# Reading an antibody interface with an XRE family regulator

The target, an XRE family transcriptional regulator from Eubacteriales: MFTEIFVQLLQEKNLTAYKVAKETSISQGLMNEYKNGIKLPTLQNVVKIADCLDCSIDYLLGRTDNPEINK

The starting antibody Fv: VH: EVKLEESGGGLVQPGGSMKLSCVASGFTVSNNEMNWVRQSPEKGLDWVAEIRNEDDEYVTHYAESVKGRFTISRDDSKNSVYLQMNNLRPEDTGIYYCTPMGPQDNYWGQGTLVTVSA VL: DVVMTQTPLSLPVSLGDQASISCRSSQSLLSEIGNTFLHWFLQKPGQSPKLLIYKVSNRYSGVPERFSGSGSGTDFTLKISRVEAEDLGVYFCSQDLEPPGTFGGGTKLEIK

Folding the sequences together gives this model.
Amino acid sequence: MFTEIFVQLLQEKNLTAYKVAKETSISQGLMNEYKNGIKLPTLQNVVKIADCLDCSIDYLLGRTDNPEINK
Amino acid sequence: EVKLEESGGGLVQPGGSMKLSCVASGFTVSNNEMNWVRQSPEKGLDWVAEIRNEDDEYVTHYAESVKGRFTISRDDSKNSVYLQMNNLRPEDTGIYYCTPMGPQDNYWGQGTLVTVSA
Amino acid sequence: DVVMTQTPLSLPVSLGDQASISCRSSQSLLSEIGNTFLHWFLQKPGQSPKLLIYKVSNRYSGVPERFSGSGSGTDFTLKISRVEAEDLGVYFCSQDLEPPGTFGGGTKLEIK
Repeated sequence: MFTEIFVQLLQEKNLTAYKVAKETSISQGLMNEYKNGIKLPTLQNVVKIADCLDCSIDYLLGRTDNPEINK
Repeated sequence: EVKLEESGGGLVQPGGSMKLSCVASGFTVSNNEMNWVRQSPEKGLDWVAEIRNEDDEYVTHYAESVKGRFTISRDDSKNSVYLQMNNLRPEDTGIYYCTPMGPQDNYWGQGTLVTVSA
Repeated sequence: DVVMTQTPLSLPVSLGDQASISCRSSQSLLSEIGNTFLHWFLQKPGQSPKLLIYKVSNRYSGVPERFSGSGSGTDFTLKISRVEAEDLGVYFCSQDLEPPGTFGGGTKLEIK
């Protein structure tokens, strides 16, 4: 599911919710709620988060085990 | 409706101390970094201090001109941010705003005037 | 601290003119992830600063399309395609890539 994969990616990449919020220009409040499983991101915000984390949307949403973006 | 209300400003002599407060409503301080920004007619806008939230262990940053003299702090249970100002100088005179300064949370209060004069 | 240099300091215009304001930073504002942390604020008389453009070219909510931002690296430009009376005030660029955040000295847009 998104939340577990998101938290795992933050840990693997040594990033914080603050850093991701800053880079994506998503509200810090929303990003904290995404990290803590309170809310799920909109489609637009999923794209921004995936781009920031350099992973595919399918990976971020748990549809594949392959983090690579289709090129 | 988001409101940020700065208070605690006034007249102080050089070398004196003052504590500014900022109370937010309609906006959750605990989810955000918070900043103090000051403005004077002669120097324009001047970023003063930043404090991150609990997820970043409340890390702080200061403009070089205020390091060692100013301390930013927060009380998330009161939805508030503070600026303790010590050893004040005439150059610290200005209107002080608190703001998260984020593109999705760009809210500013009306500011509180600090005047440092003999 | 990153130094932000704006030109001109004062920009007199007639209503309906195009206006262009320049901002230069003392170092690149490009993050390792690829975003550029250059922002523009407008302060109208008697008001607090308000965000106008973030990350070079993104208009903040409610900002008219006549405002556009461009640039990269260390050189940035704000353009107003047709100046209206409500656009008058002082424009500031800012950066928040490197703490502490810093502001430019401001450009006063005024009627000539």

The site spans target Leu15 to Lys35, plus Cys52, and is mostly helical, with a loop at Ser25 to Ser27. The heavy chain meets target Thr16, Tyr18 and residues from Ser25 onward, while the light chain gathers around target Lys22, Glu23 and Ser25.

All structures and outcomes here are computed predictions, with none measured in the laboratory. Antibody residues are marked heavy or light and numbered sequentially along each chain; unmarked residues belong to the target. Each variant is made from and compared with the baseline, the best design so far.

## Heavy D56V, light F37L and light D96S

What happens when heavy D56V, light F37L and light D96S are combined? The variant is predicted to impair binding greatly. In the baseline, heavy Asp56 hydrogen-bonds to Thr16 and rests on Tyr18, light Phe37 lies against Lys22 and Glu23, and light Asp96 makes a backbone hydrogen bond to Lys22. The variant has no reliably placed complex, so its contacts cannot be read and no single change can be blamed.

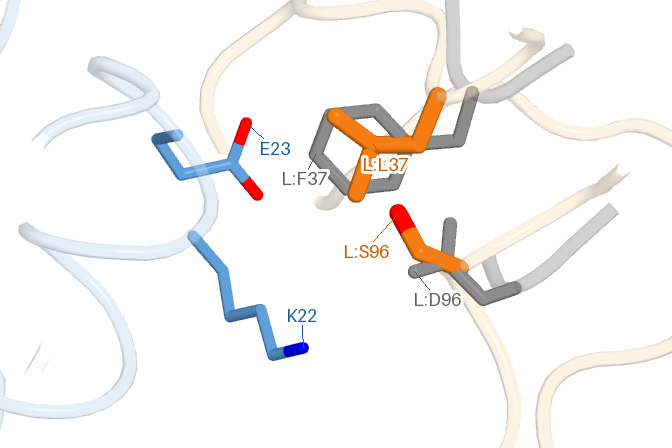
Light F37L and D96S near target Lys22 and Glu23, with old side chains gray, new ones orange and target residues blue. Each close-up shows one of several predicted models, with close polar atoms joined by dashes; some don't hold up in repeat predictions, and the text doesn't count them.

## Heavy N53S

Does heavy N53S, in CDR-H2, matter? Predicted binding stays about the same. Heavy Asn53 only grazes Asn32, and serine grazes Gln28 and Asn32. Despite small gains by neighbors, this position seems peripheral, and the change is not kept.

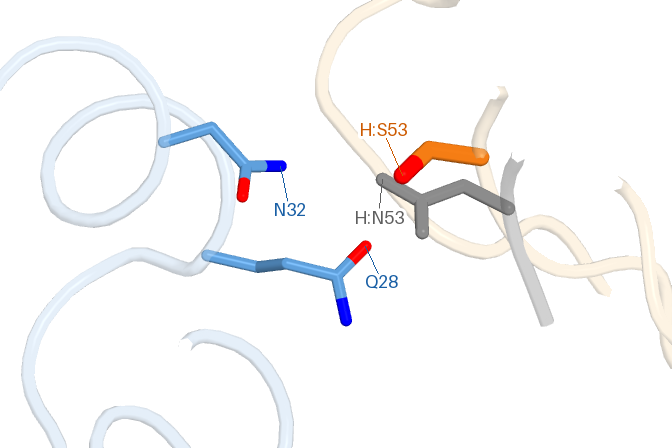
Heavy N53S beside target Gln28 and Asn32.

## Heavy N31D, light I33R and light L97S

How do heavy N31D, light I33R and light L97S fare together? They leave predicted binding essentially unchanged. Heavy Asp31 keeps the asparagine's contacts and adds packing against Asn32. Light Arg33 stays on Glu23, reaches Leu15 and trades packing on Cys52 for a hydrogen bond to its backbone. Light position 97 loses a faint touch on Lys22, and light Ser31 its bond to Glu23. Gains and losses may cancel; the baseline stands.

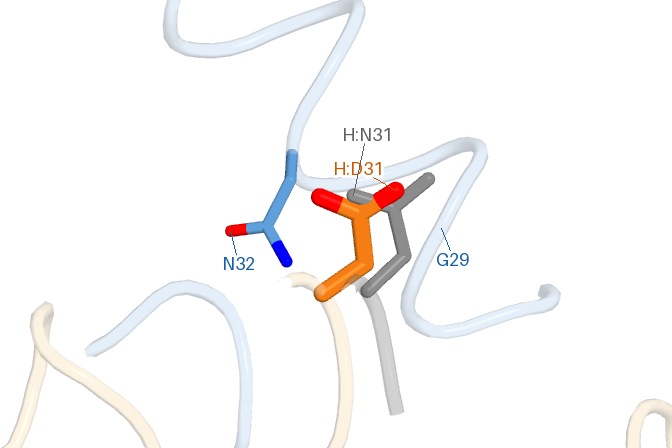
Heavy N31D beside target Gly29 and Asn32.

## Light L97Y

What does light L97Y do in CDR-L3? It makes no appreciable difference to predicted binding. Leucine and tyrosine both merely brush Lys22, so the ring apparently finds no extra surface to cover. Leucine stays.

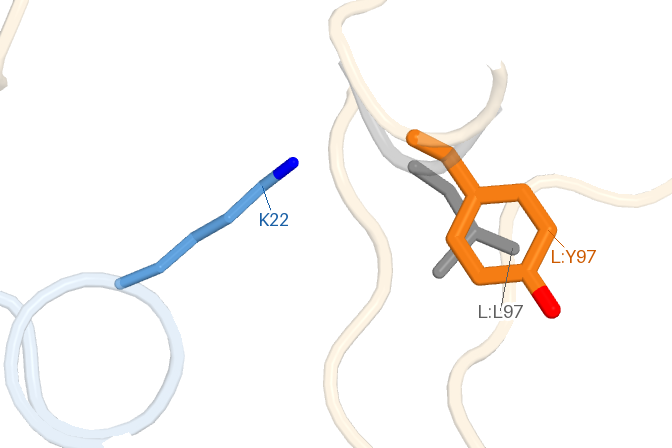
Light L97Y beside target Lys22.

## Light N35P

What follows from light N35P in CDR-L1? This change is predicted to impair binding, and it is dropped. Light Asn35 hydrogen-bonds to both the side chain and the backbone of Glu23. Proline has no hydrogen-bond donor and hardly reaches that residue, while light Ile33 slips off Cys52. The lost bonds probably outweigh some new heavy-chain contacts.

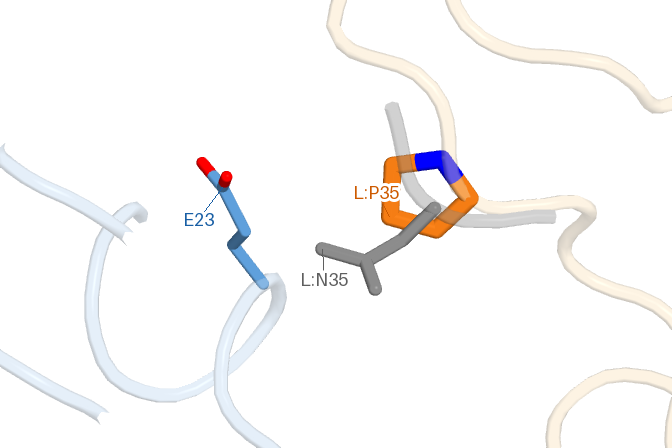
Light N35P beside target Glu23.

## Heavy N32Y

How does heavy N32Y affect CDR-H1? It is predicted to improve binding and joins the baseline. Heavy Asn32 lies against Gln28 alone, whereas tyrosine also covers Gly29. Glycine leaves a helix surface exposed, which plausibly suits a flat ring.

Nearby, heavy Asp105 gains packing on Ser27 and a bond to the Gln28 backbone, and heavy Asn31 shifts from Gly29 toward Asn32. Hydrogen bonds from heavy Glu33 to Tyr18 and heavy Gln104 to Ser25 drop out.

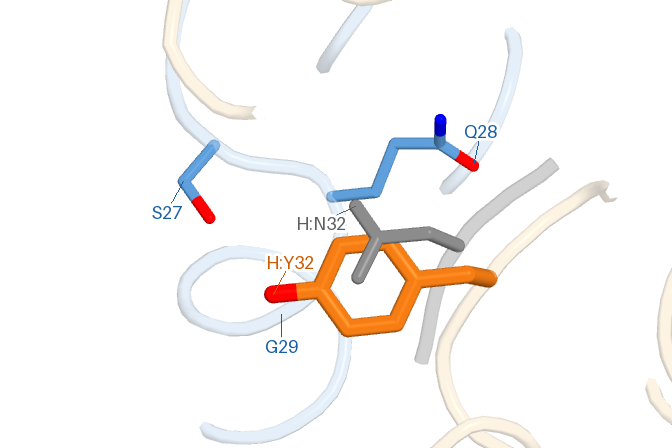
Heavy N32Y with target Ser27, Gln28 and Gly29.

## Light L97Y alongside heavy Tyr32

What does light L97Y do on this baseline? Predicted binding again holds about level. Tyrosine skims Lys22 just as leucine does, and heavy Pro103 loses contact with Ser25 at no evident cost. The change is not carried forward.

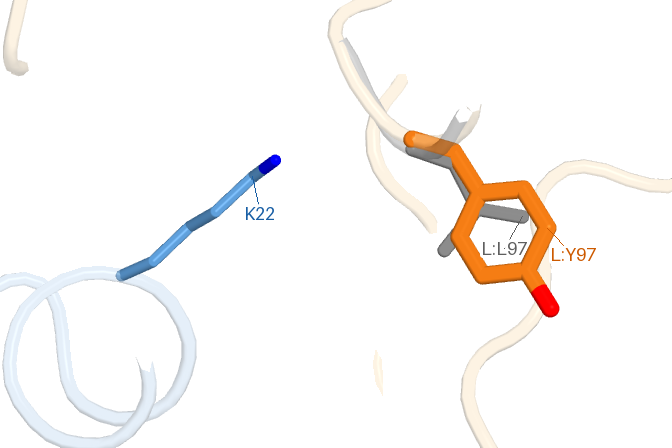
Light L97Y next to target Lys22.

## Heavy R52W

What is the effect of heavy R52W in CDR-H2? The variant is predicted to impair binding. Heavy Arg52 lies against Tyr18, but tryptophan makes no lasting target contact. Heavy Asp56 also loses its bond to Thr16, and heavy Pro103 leaves Ser25. A long, flexible arginine may reach the tyrosine ring where a rigid indole cannot, and arginine is retained.

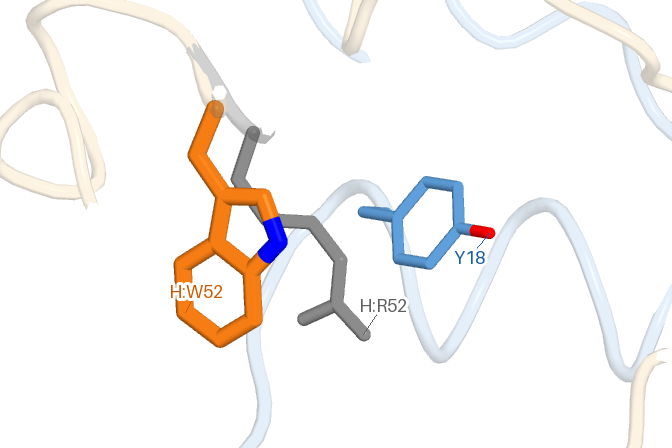
Heavy R52W beside target Tyr18.

## Light I33Y

What comes of light I33Y in CDR-L1? Tyrosine is predicted to improve binding and is carried forward. In this baseline, light Ile33 contacts only Glu23, while the ring extends across Leu15, Lys19, Glu23 and Cys52. The likely benefit is broader burial of nonpolar surface, including the carbon stems of the charged residues.

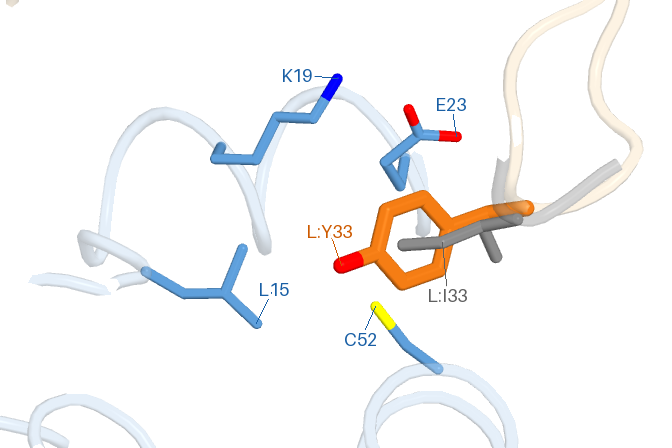
Light I33Y with target Leu15, Lys19, Glu23 and Cys52.

## Light F37W

How does light F37W, also in CDR-L1, perform? It is predicted to impair binding severely, so phenylalanine stays. Both rings sit against Lys22 and Glu23, and the contacts do not explain the loss. One possibility is that the larger ring fits poorly in a confined space.

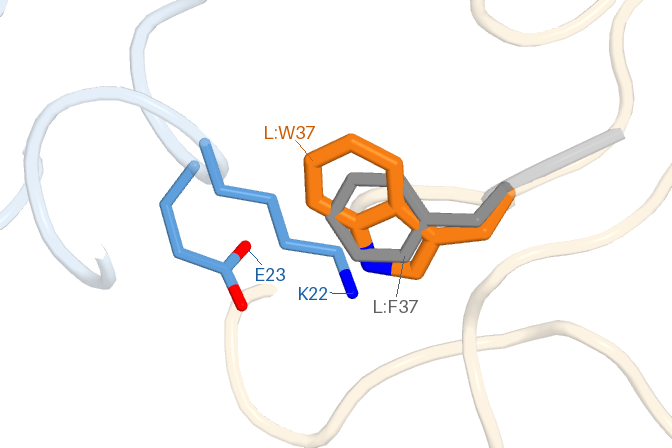
Light F37W with target Lys22 and Glu23.

## Heavy D105H

What does heavy D105H do in CDR-H3? The change is predicted to impair binding and is set aside. Heavy Asp105 hydrogen-bonds to Ser27 and the Gln28 backbone. Histidine touches both residues but makes neither bond, although heavy Gln104 regains its bond to Ser25. A compact carboxylate seems better suited to the hydroxyl and backbone amide near the start of this helix.

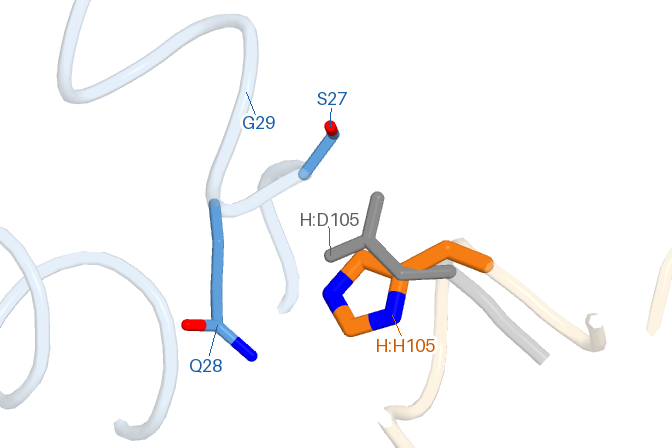
Heavy D105H with target Ser27, Gln28 and Gly29.

## Heavy D56I, P103Q and D105N

What results from heavy D56I, P103Q and D105N together? The combination is predicted to impair binding sharply, and none of it is kept. Heavy Ile56 still touches Thr16 but cannot hydrogen-bond through its side chain. Heavy Gln103 exchanges proline's Ser25 contact for a bond to the Lys22 backbone. Heavy Asn105 loses the aspartate's bonds and scarcely meets Ser27 or Gln28. Removing both carboxylates is a plausible cause, but the individual effects cannot be separated.

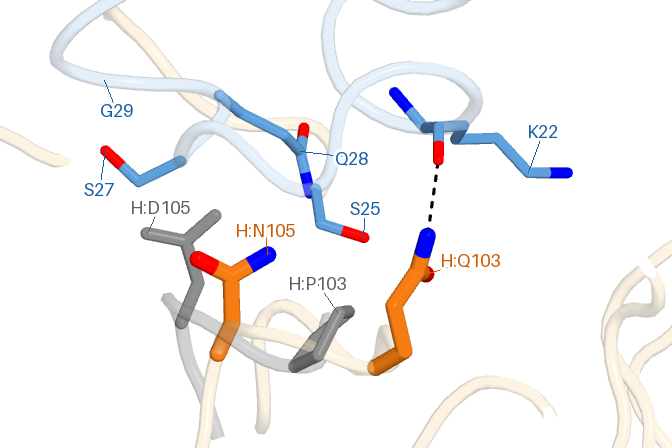
Heavy D105N and P103Q with target Lys22, Ser25, Ser27, Gln28 and Gly29.

## Light F37V

How does light F37V compare with the baseline? Valine is predicted to impair binding greatly and is discarded. It loses phenylalanine's hold on Lys22 and Glu23, and a new salt bridge from light Asp96 to Lys22 does not compensate. Since larger and smaller replacements both fare badly, this position appears to need a close fit.

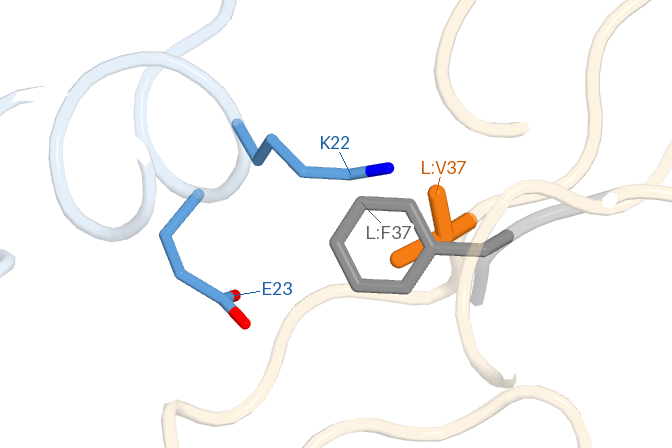
Light F37V with target Lys22 and Glu23.

## Heavy E33L, light Y33R and light D96Y

What happens with heavy E33L, light Y33R and light D96Y? Together they are predicted to impair binding, leaving the baseline in place. Heavy Leu33 still touches Tyr18 but lacks the hydrogen bond to it that glutamate makes again in this baseline. Light Arg33 adds a bond to the Cys52 backbone but gives up Lys19, which forms a salt bridge with light Glu98. Light Tyr96 keeps the backbone bond to Lys22. Losing the ring at light position 33 may contribute, though this variant does not isolate it.

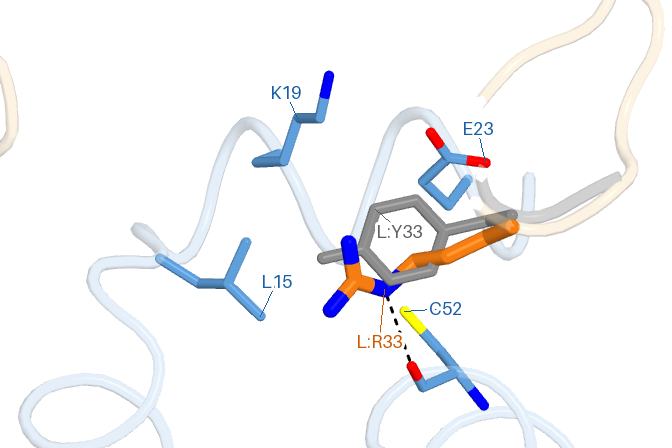
Light Y33R with target Leu15, Lys19, Glu23 and Cys52.

## Heavy E33A, heavy D56E and light L30V

What do heavy E33A, heavy D56E and light L30V do together? They are predicted to improve binding, and all enter the baseline. Heavy Ala33 gives up the hydrogen bond to Tyr18 but still touches the ring and keeps its backbone bond to Gln28. The longer heavy Glu56 preserves the Thr16 bond and also reaches Tyr18. Neighboring heavy Asp55 settles against Thr16 and Ala17, bonding to the Ala17 backbone. Neither leucine nor valine at light position 30 holds a target contact. A closer CDR-H2 fit may explain the gain, but no change can be credited alone.

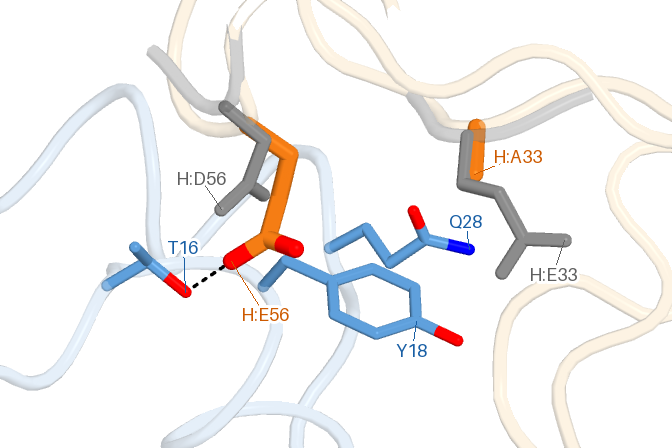
Heavy D56E and E33A with target Thr16, Tyr18 and Gln28.

## The resulting design

The best design overall carries heavy N32Y, E33A and D56E with light L30V and I33Y. It is predicted to bind far better than the starting antibody, with a confidently modelled interface.

Its sequence: VH: EVKLEESGGGLVQPGGSMKLSCVASGFTVSNYAMNWVRQSPEKGLDWVAEIRNEDEEYVTHYAESVKGRFTISRDDSKNSVYLQMNNLRPEDTGIYYCTPMGPQDNYWGQGTLVTVSA VL: DVVMTQTPLSLPVSLGDQASISCRSSQSLVSEYGNTFLHWFLQKPGQSPKLLIYKVSNRYSGVPERFSGSGSGTDFTLKISRVEAEDLGVYFCSQDLEPPGTFGGGTKLEIK

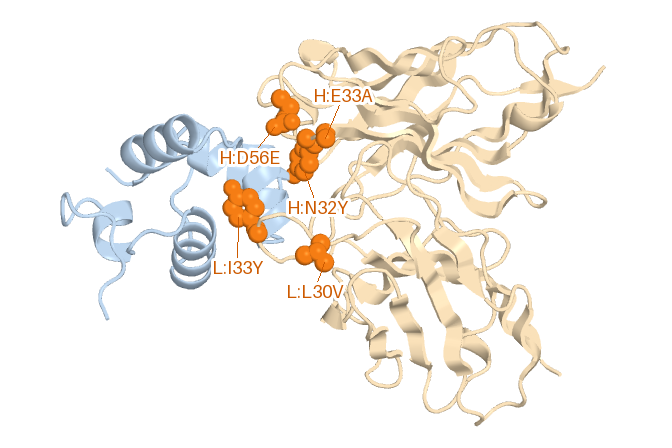
The final complex, with the target pale blue, the antibody pale orange and side chains that differ from the start as orange spheres.

## What this target wants from a binder

The predictions favor well-fitted aromatic rings: tyrosine at heavy 32 over Gln28 and Gly29, tyrosine at light 33 across Leu15, Lys19, Glu23 and Cys52, and phenylalanine at light 37 against Lys22 and Glu23.

Around these rings they favor specific polar partners: light Asn35 for Glu23, heavy Asp105 for Ser27 and the Gln28 backbone, and heavy Arg52 against Tyr18. An acidic residue at heavy 56 appears to suit Thr16, and alanine can serve at heavy 33, though both lessons come from combined changes. Heavy Asp55, salt-bridged to Lys35, and light Lys55, bonded along Lys22, Glu23 and Ser25, also support the modelled interface but are never varied.

The predictions argue against resizing light Phe37, putting tryptophan at heavy 52, or removing the hydrogen-bonding groups at light 35 and heavy 105. The changes tried at heavy 53 and light 97, on the rim of the site, offer little.